Nanobody variants against an ABM domain-containing protein

The target is an ABM domain-containing protein from Alphaproteobacteria, with this sequence: MIARIWRAAAARDKAALYQHHFATRVVPHLEAIDGFSGASLLRREVEGGTEVLALTLWQGLDSIRAFTGPDPDKAVVDPEAQAMLTAFDATAANYEVVVDIRQNVRGAVAAPQVERST

The binder is a nanobody that starts as: QLQLVESGGGLVQPGGSLRLSCEASGFTASDYLNYWYRQAPGKQRELVAFIDTKGTIFYADSVKGRFTISRDNAKNTVYLQMNSLRPEDTAIYYCVTSRLGGGNFEDYWGKGTPVTVSS

Predicted structure:
């Protein structure tokens, strides 16, 4: 299990647009990749705007390379996302998950609701 | 040669229905994310709905309960059934097919089909 962490910043009035873009464009493409295991978009208010942190979970580097291409450290930032952000890291950090303890969590709001068809 | 051809747009009265079709050629639509977007004059494009490779569906709040996206894999066609149409649904509707390729999003847009809701 690998945790991939990427950081960016948005103007306060653009942070909600980026959140929508992440949920409706980025996450659906990630969910189509074998070995993608989850995503969280974290935010905090800072001087000058909103800092965002994308935390994604992967089975291994080969799954990440299906997203990034040959360099798993390369940030993938589409032009539409770039227009919503004031700054973003050119790279993402990939960490081995060595302790993973999660309890049942209800009511977390990270993305728009998605309906599944049969 | 990847192509998307929208059809089914037109003029309709408020409360009416239209069914938009997006026929894909040169690729298999179910291997991609399939979106419907719309753009009204003077406004930004907005997402209406999508269906992913696994059949998971999303609707924008403004259309939820009135619009239905579906895919017919035998015809390689994505549909948008639009019911209870309102004047604010007036826009050019685009089908969009999307995949991740080489670390970038690859989007293929149709030419659009105009929808006018007016009495």
């Amino acid at each position: 299990m690998i945790a991939r962490i990427w950081r960016a910043a948005a103007a306060r009035d653009k942070a909600a647009l980026y959140q929508h873009h992440f949920a409706t464009r980025v996450v659906p493409h990630l969910e189509a990749i074998d070995g993608f295991s989850g995503a969280s978009l974290l935010r905090r208010e800072v001087e000058g705007g909103t800092e965002v942190l994308a935390l994604t979970l992967w089975q291994g580097l080969d799954s990440i390379r299906a997203f990034t291409g040959p360099d798993p450290d390369k940030a993938v930032v589409d032009p539409e996302a770039q227009a919503m952000l004031t700054a973003f890291d050119a790279t993402a950090a990939n960490y081995e998950v060595v302790v993973d303890i999660r309890q049942n969590v209800r009511g977390a709001v990270a993305a728009p609701q998605v309906e599944r068809s049969t | 040669q990847l192509q998307l051809v929208e059809s089914g747009g037109g003029l309709v009265q408020p409360g009416g229905s239209l069914r938009l079709s997006c026929e894909a050629s040169g690729f298999t639509a179910s291997d991609y994310l399939n979106y419907w977007y719309r753009q009204a004059p003077g406004k930004q494009r907005e997402l209406v709905a999508f269906i992913d490779t696994k059949g998971t569906i999303f609707y924008a709040d403004s259309v939820k309960g009135r619009f239905t996206i579906s895919r017919d894999n035998a015809k390689n066609t994505v549909y948008l059934q639009m019911n209870s149409l309102r004047p604010e649904d007036t826009a050019i509707y685009y089908c969009v097919t999307s995949r991740l390729g080489g670390g970038n999003f690859e989007d293929y847009w149709g030419k659009g089909t105009p929808v006018t809701v007016s009495s």

The site centres on the target's helical stretch from His20 to Ala32, together with Phe67 and the segment from Val76 to Glu80. Numbering is sequential along each chain, with no antibody scheme. Every structure and outcome here is computed rather than measured. Each candidate makes its changes in the running best, initially the starting nanobody.

Is changing phenylalanine 58 to tyrosine and phenylalanine 105 to arginine likely to hurt binding? Yes, predicted binding is far weaker. Binder Phe58 lies against target Thr24 and Pro112, and binder Phe105 against target Val26, His29 and Asp78. More polar replacements may spoil this packing, but the candidate cannot be placed reliably.

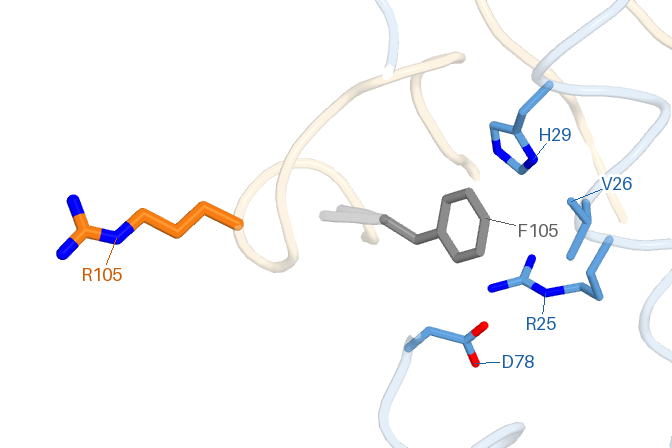
Phenylalanine 105 (gray) to arginine (orange), overlaid on the earlier pose beside target Arg25, Val26, His29 and Asp78 (blue). Only one of the repeated predictions is pictured each time, with dashes for its possible hydrogen bonds; some don't hold up in repeat predictions, and the text doesn't count them.

Does changing aspartate 52 to threonine and isoleucine 57 to asparagine make the binder less effective? No, it is predicted to be more effective and becomes the running best. In CDR2, Asp52 puts a negative charge near target Glu31, whereas neutral Thr52 rests on target Pro28. Relieved repulsion plausibly outweighs the contacts that binder positions 56 to 58 lose with the target's tail.

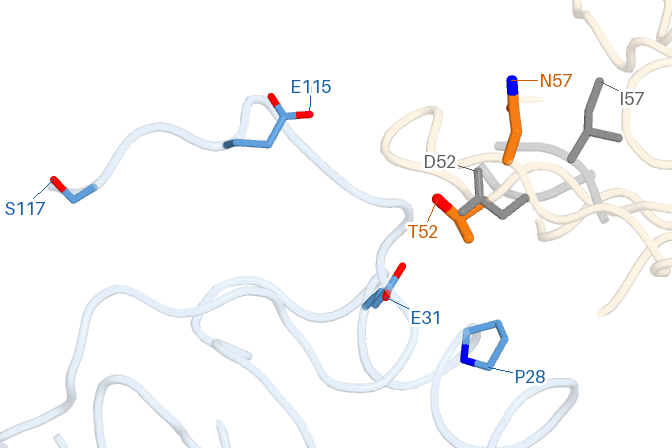
Aspartate 52 to threonine and isoleucine 57 to asparagine, with target Pro28, Glu31, Glu115 and Ser117.

Where does changing phenylalanine 50 to methionine and arginine 99 to leucine belong: stronger, weaker or unchanged? Weaker, by prediction. Binder Met50 keeps the contact with target Pro28 but loses Thr24, suggesting that a ring spans this helix better. Binder position 99 only grazes target His29 either way.

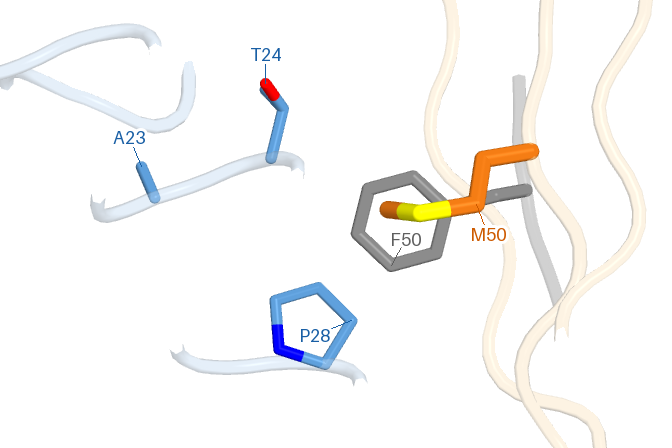
Phenylalanine 50 to methionine, beside target Ala23, Thr24 and Pro28.

Imagine changing leucine 33 to threonine and aspartate 107 to tyrosine: how would affinity compare? It is predicted to be much lower, with no dependable pose. Binder Leu33, in CDR1, covers target Pro28 and His29, while binder Asp107 forms a salt bridge with target Arg25. Losing either the hydrophobic cover or the charge pair could be responsible.

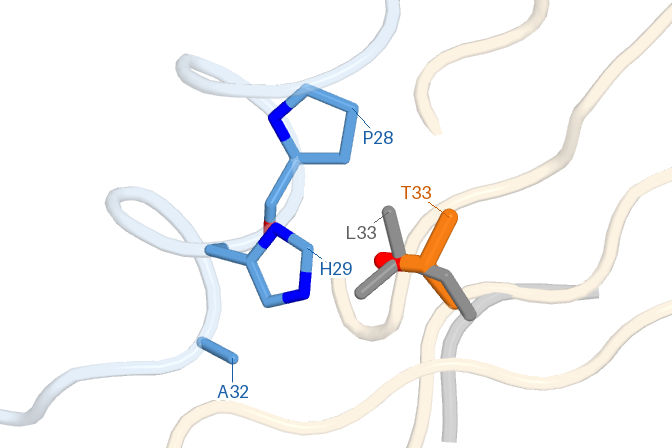
Leucine 33 to threonine, beside target Pro28, His29 and Ala32.

Is the candidate changing phenylalanine 50 to valine and phenylalanine 58 to histidine a stronger binder? No, it is modelled as far weaker, and its placement is uncertain. Both phenylalanines meet target Thr24, which smaller or more polar side chains probably cover less well.

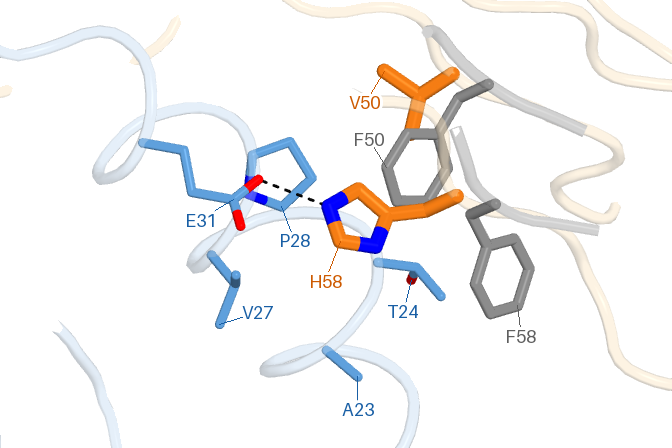
Phenylalanine 50 to valine and phenylalanine 58 to histidine, near target Thr24 and Pro28.

Would changing threonine 53 to alanine and serine 98 to aspartate harm the interaction? Yes, the predicted harm is large. Binder Thr53 touches target Ala32, and Ser98, in CDR3, hydrogen-bonds to target His29. Burying a charge there may be costly, though no trustworthy pose shows it.

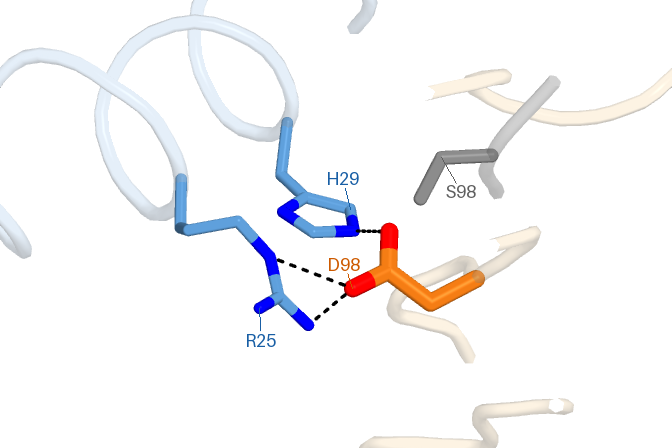
Serine 98 to aspartate, beside target Arg25 and His29.

Does changing tyrosine 35 to histidine and arginine 99 to tyrosine leave the binder less effective? Yes, much less in the prediction, which leaves its position unsettled. Binder Tyr35 hydrogen-bonds to the backbone of target Thr24 and leans on Arg25. Histidine may be too short to make that bond.

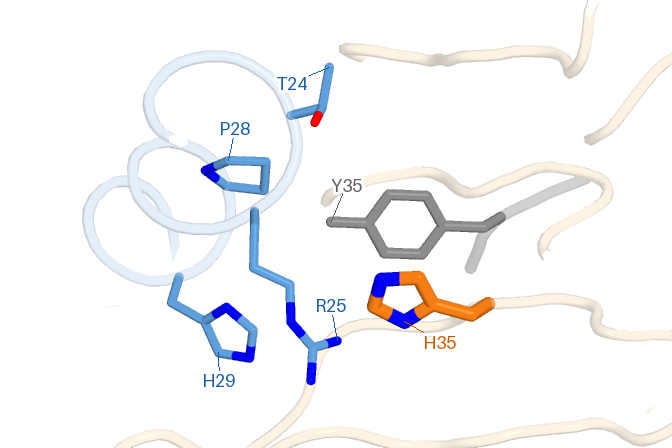
Tyrosine 35 to histidine, with target Thr24, Arg25, Pro28 and His29.

Stronger, weaker or unchanged: which describes changing leucine 33 to alanine and phenylalanine 105 to tyrosine? Far weaker as computed, without a reliable pose. Alanine offers less surface to target Pro28 and His29. Binder Phe105 nestles among target His21, Arg25, Val26, His29 and Asp78, where an added hydroxyl may not fit.

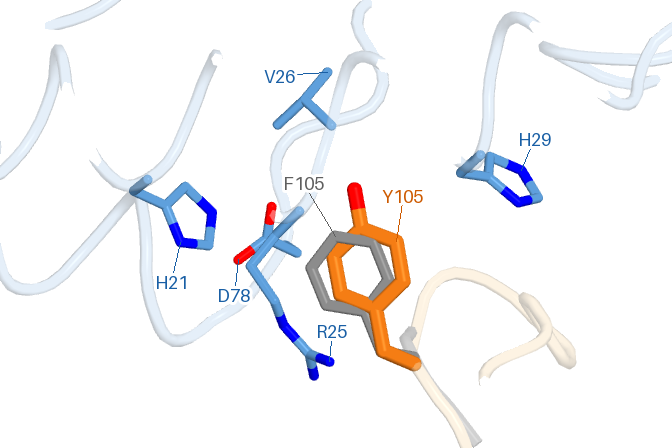
Phenylalanine 105 to tyrosine, among target His21, Arg25, Val26, His29 and Asp78.

Suppose a candidate changes leucine 33 to glycine and leucine 100 to threonine: what happens to affinity? Predicted affinity falls sharply. Both leucines touch target His29, and binder Leu100 also reaches target Phe67. Lost hydrophobic packing is a likely cause, although the new contacts cannot be determined.

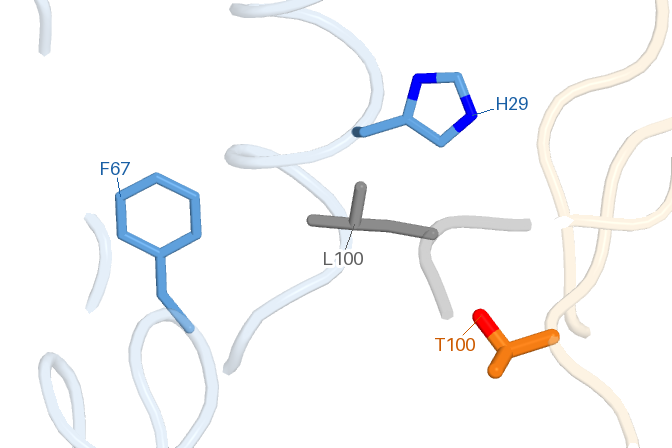
Leucine 100 to threonine, overlaid on the earlier pose beside target His29 and Phe67.

Does changing threonine 53 to arginine and leucine 100 to threonine give a stronger binder? No, it is expected to be far weaker. Binder Arg53 hydrogen-bonds to the backbone of target Ala32, while binder Thr100 keeps target Phe67 but loses His29. The new bond apparently cannot make up for the leucine.

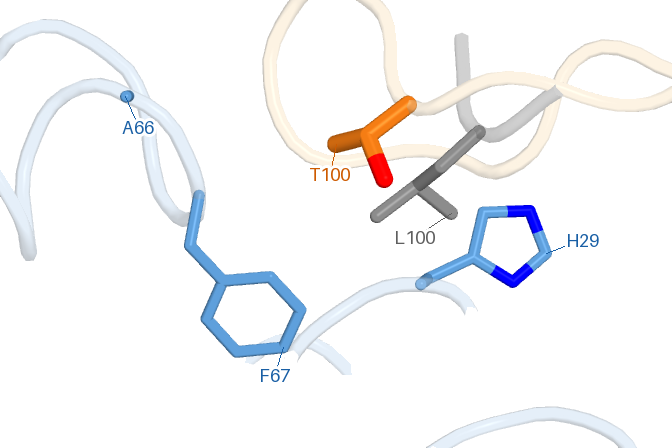
Leucine 100 to threonine, with target His29, Ala66 and Phe67.

Is binding likely to suffer from changing threonine 56 to histidine and serine 98 to asparagine? Yes, severely in the model, and no convincing pose emerges. Binder Thr56 only brushes target Glu31, so the likelier cause is disturbing the serine's hydrogen bond to target His29. Asparagine, like aspartate, may be too bulky there.

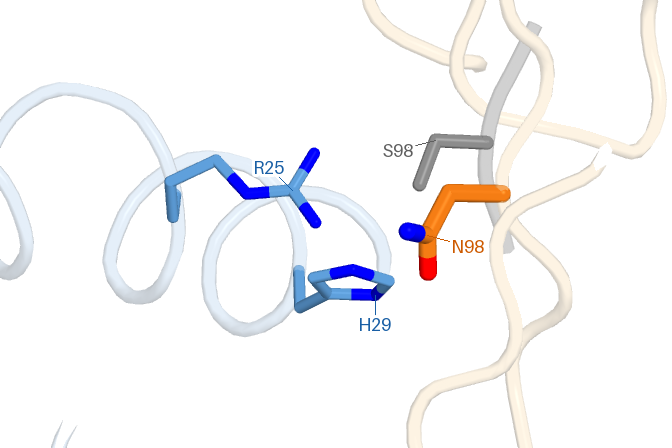
Serine 98 to asparagine, beside target Arg25 and His29.

Is the binder less effective after changing arginine 99 to isoleucine and phenylalanine 105 to aspartate? Yes, it is predicted to be far less effective. Its placement is unclear, but removing the ring and introducing a negative charge near target Asp78 could both be costly.

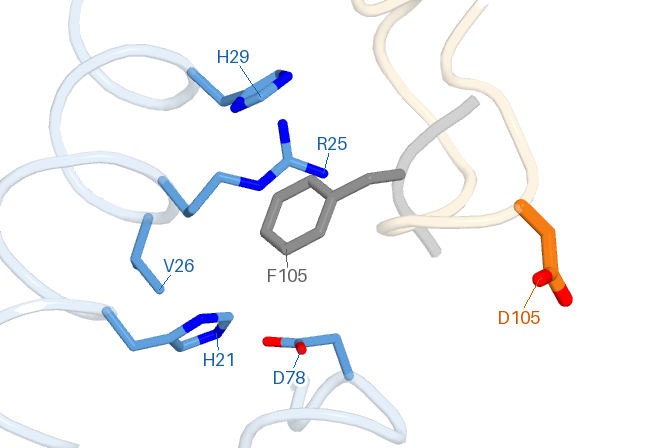
Phenylalanine 105 to aspartate, overlaid on the earlier pose among target His21, Arg25, Val26, His29 and Asp78.

Does changing tyrosine 35 to phenylalanine and glycine 103 to lysine count as stronger, weaker or unchanged? Weaker, as modelled. Binder Phe35 touches target Pro28 but lacks the hydroxyl that bonds to Thr24, and binder Lys103 merely skims target residues 74 to 79. The nanobody shifts, gaining framework contacts with target His20 and Thr24 while losing CDR2 packing against Thr24 and Ala32.

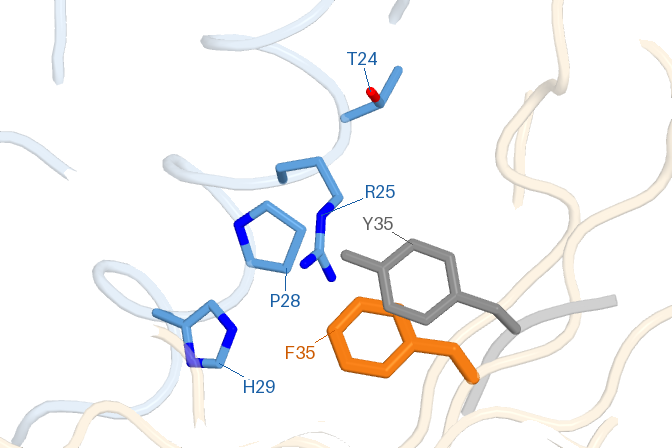
Tyrosine 35 to phenylalanine, with target Thr24, Arg25, Pro28 and His29.

Picture changing threonine 53 to serine and leucine 100 to valine: how does affinity compare? Computed affinity is lower. Binder Ser53 scarcely reaches target Ala32, though binder Val100 still meets target His29 and Phe67. The pose moves, perhaps to accommodate the shorter side chains, and binder Phe105 trades target Arg25 for Val76.

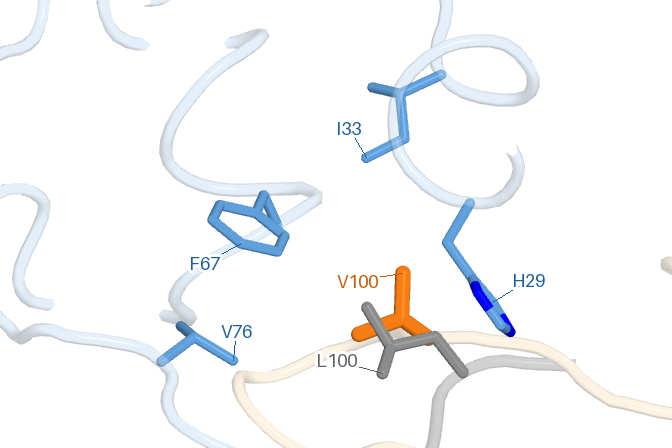
Leucine 100 to valine, among target His29, Ile33, Phe67 and Val76.

Is the candidate changing glycine 103 to aspartate and phenylalanine 105 to leucine stronger? No, it is predicted to be weaker. Binder Asp103 gains a salt bridge with target Lys74, but binder Leu105 misses target His21 and Val26, suggesting that filling this pocket matters more.

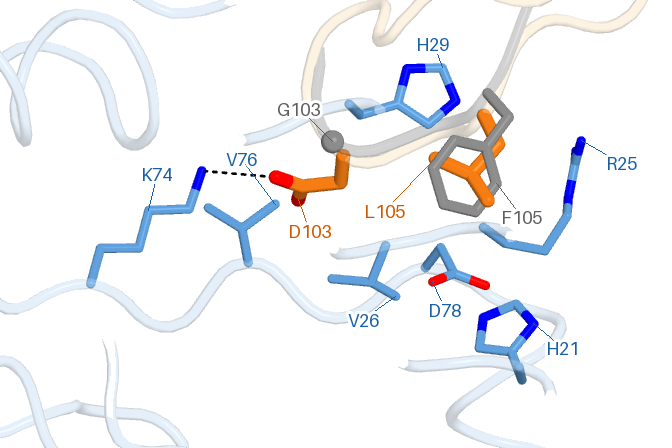
Glycine 103 to aspartate and phenylalanine 105 to leucine, near target His21, Val26, Lys74 and Asp78.

Is changing leucine 33 to valine and phenylalanine 58 to tryptophan likely to hurt binding? No, it is predicted to help, and this becomes the running best. Binder Val33 retains target Pro28 and His29, while the larger Trp58 reaches target His20 as well as Thr24. Binder Thr56 also gains a hydrogen bond to target Glu31. The broader ring may explain the gain, but neither change is tested alone.

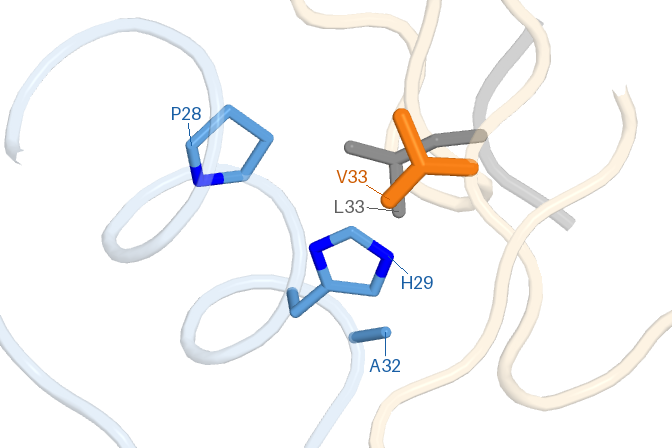
Leucine 33 to valine, beside target Pro28, His29 and Ala32.

Does changing phenylalanine 50 to asparagine and leucine 100 to serine render the binder less effective? Yes, according to the prediction. Binder Asn50 exchanges packing against target Thr24 and Pro28 for a hydrogen bond to the Thr24 backbone, and binder Ser100 loses target Phe67. Small polar groups seem poor substitutes on these surfaces.

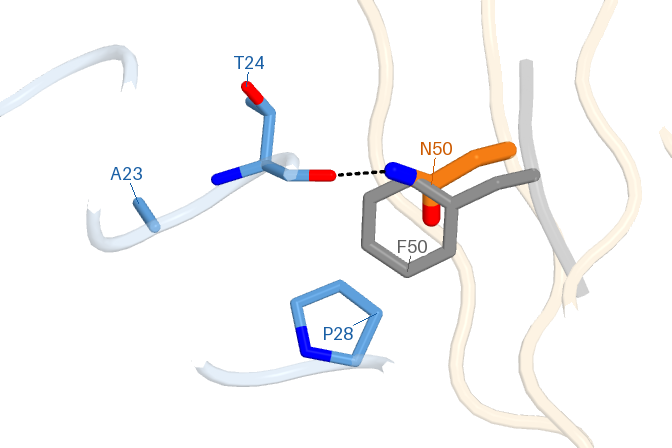
Phenylalanine 50 to asparagine, beside target Ala23, Thr24 and Pro28.

Where does changing phenylalanine 50 to tyrosine and threonine 53 to isoleucine fall: stronger, weaker or unchanged? Predicted binding is about unchanged, so neither change is kept. Binder Tyr50 preserves the ring's packing and hydrogen-bonds to the backbone of target Ala23, while binder Ile53 settles against target Ala32. The contacts do not explain the lack of gain.

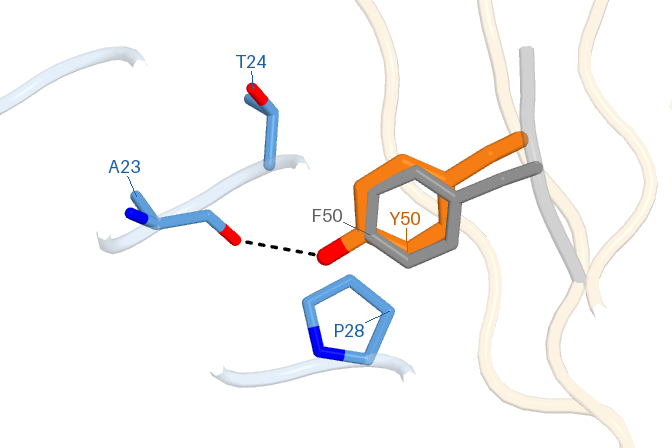
Phenylalanine 50 to tyrosine, beside target Ala23, Thr24 and Pro28.

Imagine changing asparagine 57 to isoleucine and asparagine 104 to lysine: how would affinity compare? Predicted affinity is higher, making this the running best. In the preceding best, binder Asn57 contacts target Glu115 and Ser117, whereas Ile57 has no steady partner. Binder position 104 rests on target Pro79 either way, so the contacts leave the gain unexplained.

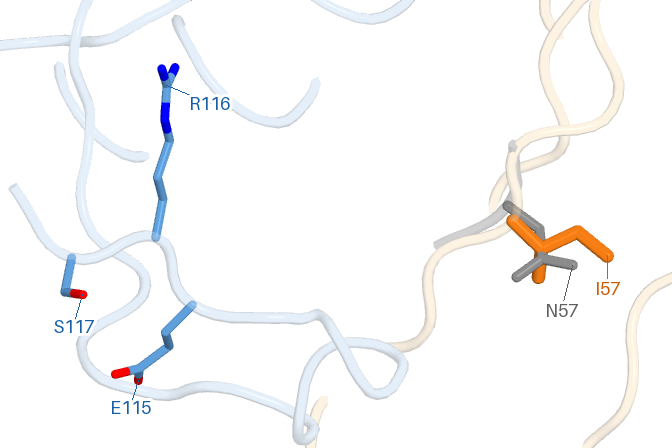
Asparagine 57 to isoleucine, with target Glu115, Arg116 and Ser117.

This candidate is the overall best, predicted to bind far better than the start. It carries Val33, Thr52, Trp58 and Lys104, with position 57 back to isoleucine: QLQLVESGGGLVQPGGSLRLSCEASGFTASDYVNYWYRQAPGKQRELVAFITTKGTIWYADSVKGRFTISRDNAKNTVYLQMNSLRPEDTAIYYCVTSRLGGGKFEDYWGKGTPVTVSS

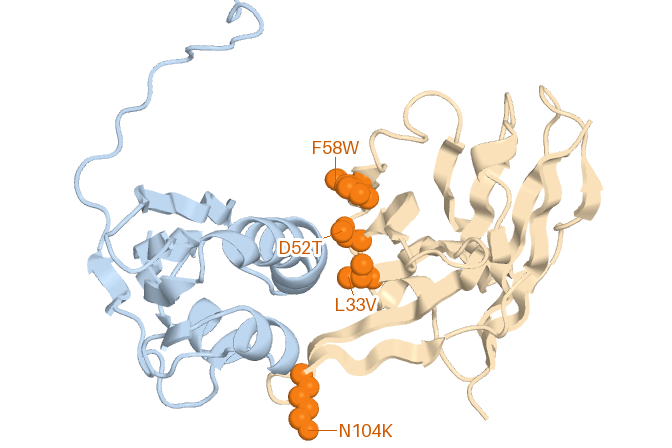
The final complex, with the target pale blue, the binder pale orange and side chains that differ from the start as orange spheres.

What does this target want from a binder? With changes always paired, individual preferences are inferences, but the predictions favor hydrophobic cover along the target helix. That means valine or leucine at binder position 33 over target Pro28 and His29, phenylalanine or tyrosine at 50 over Thr24 and Pro28, and tryptophan at 58 reaching His20. In CDR3, they favor Leu100 spanning target His29 and Phe67, and Phe105 filling the pocket beside target Val26 and Asp78.

They also favor keeping the binder's polar anchors: Tyr35 to the target Thr24 backbone, Ser98 to target His29 and Asp107 to target Arg25, with neutral threonines at 52 and 56 hydrogen-bonding to target Glu31. They argue against negative charge at binder positions 52 and 105, larger side chains at 98, and giving up central packing for an extra hydrogen bond or salt bridge.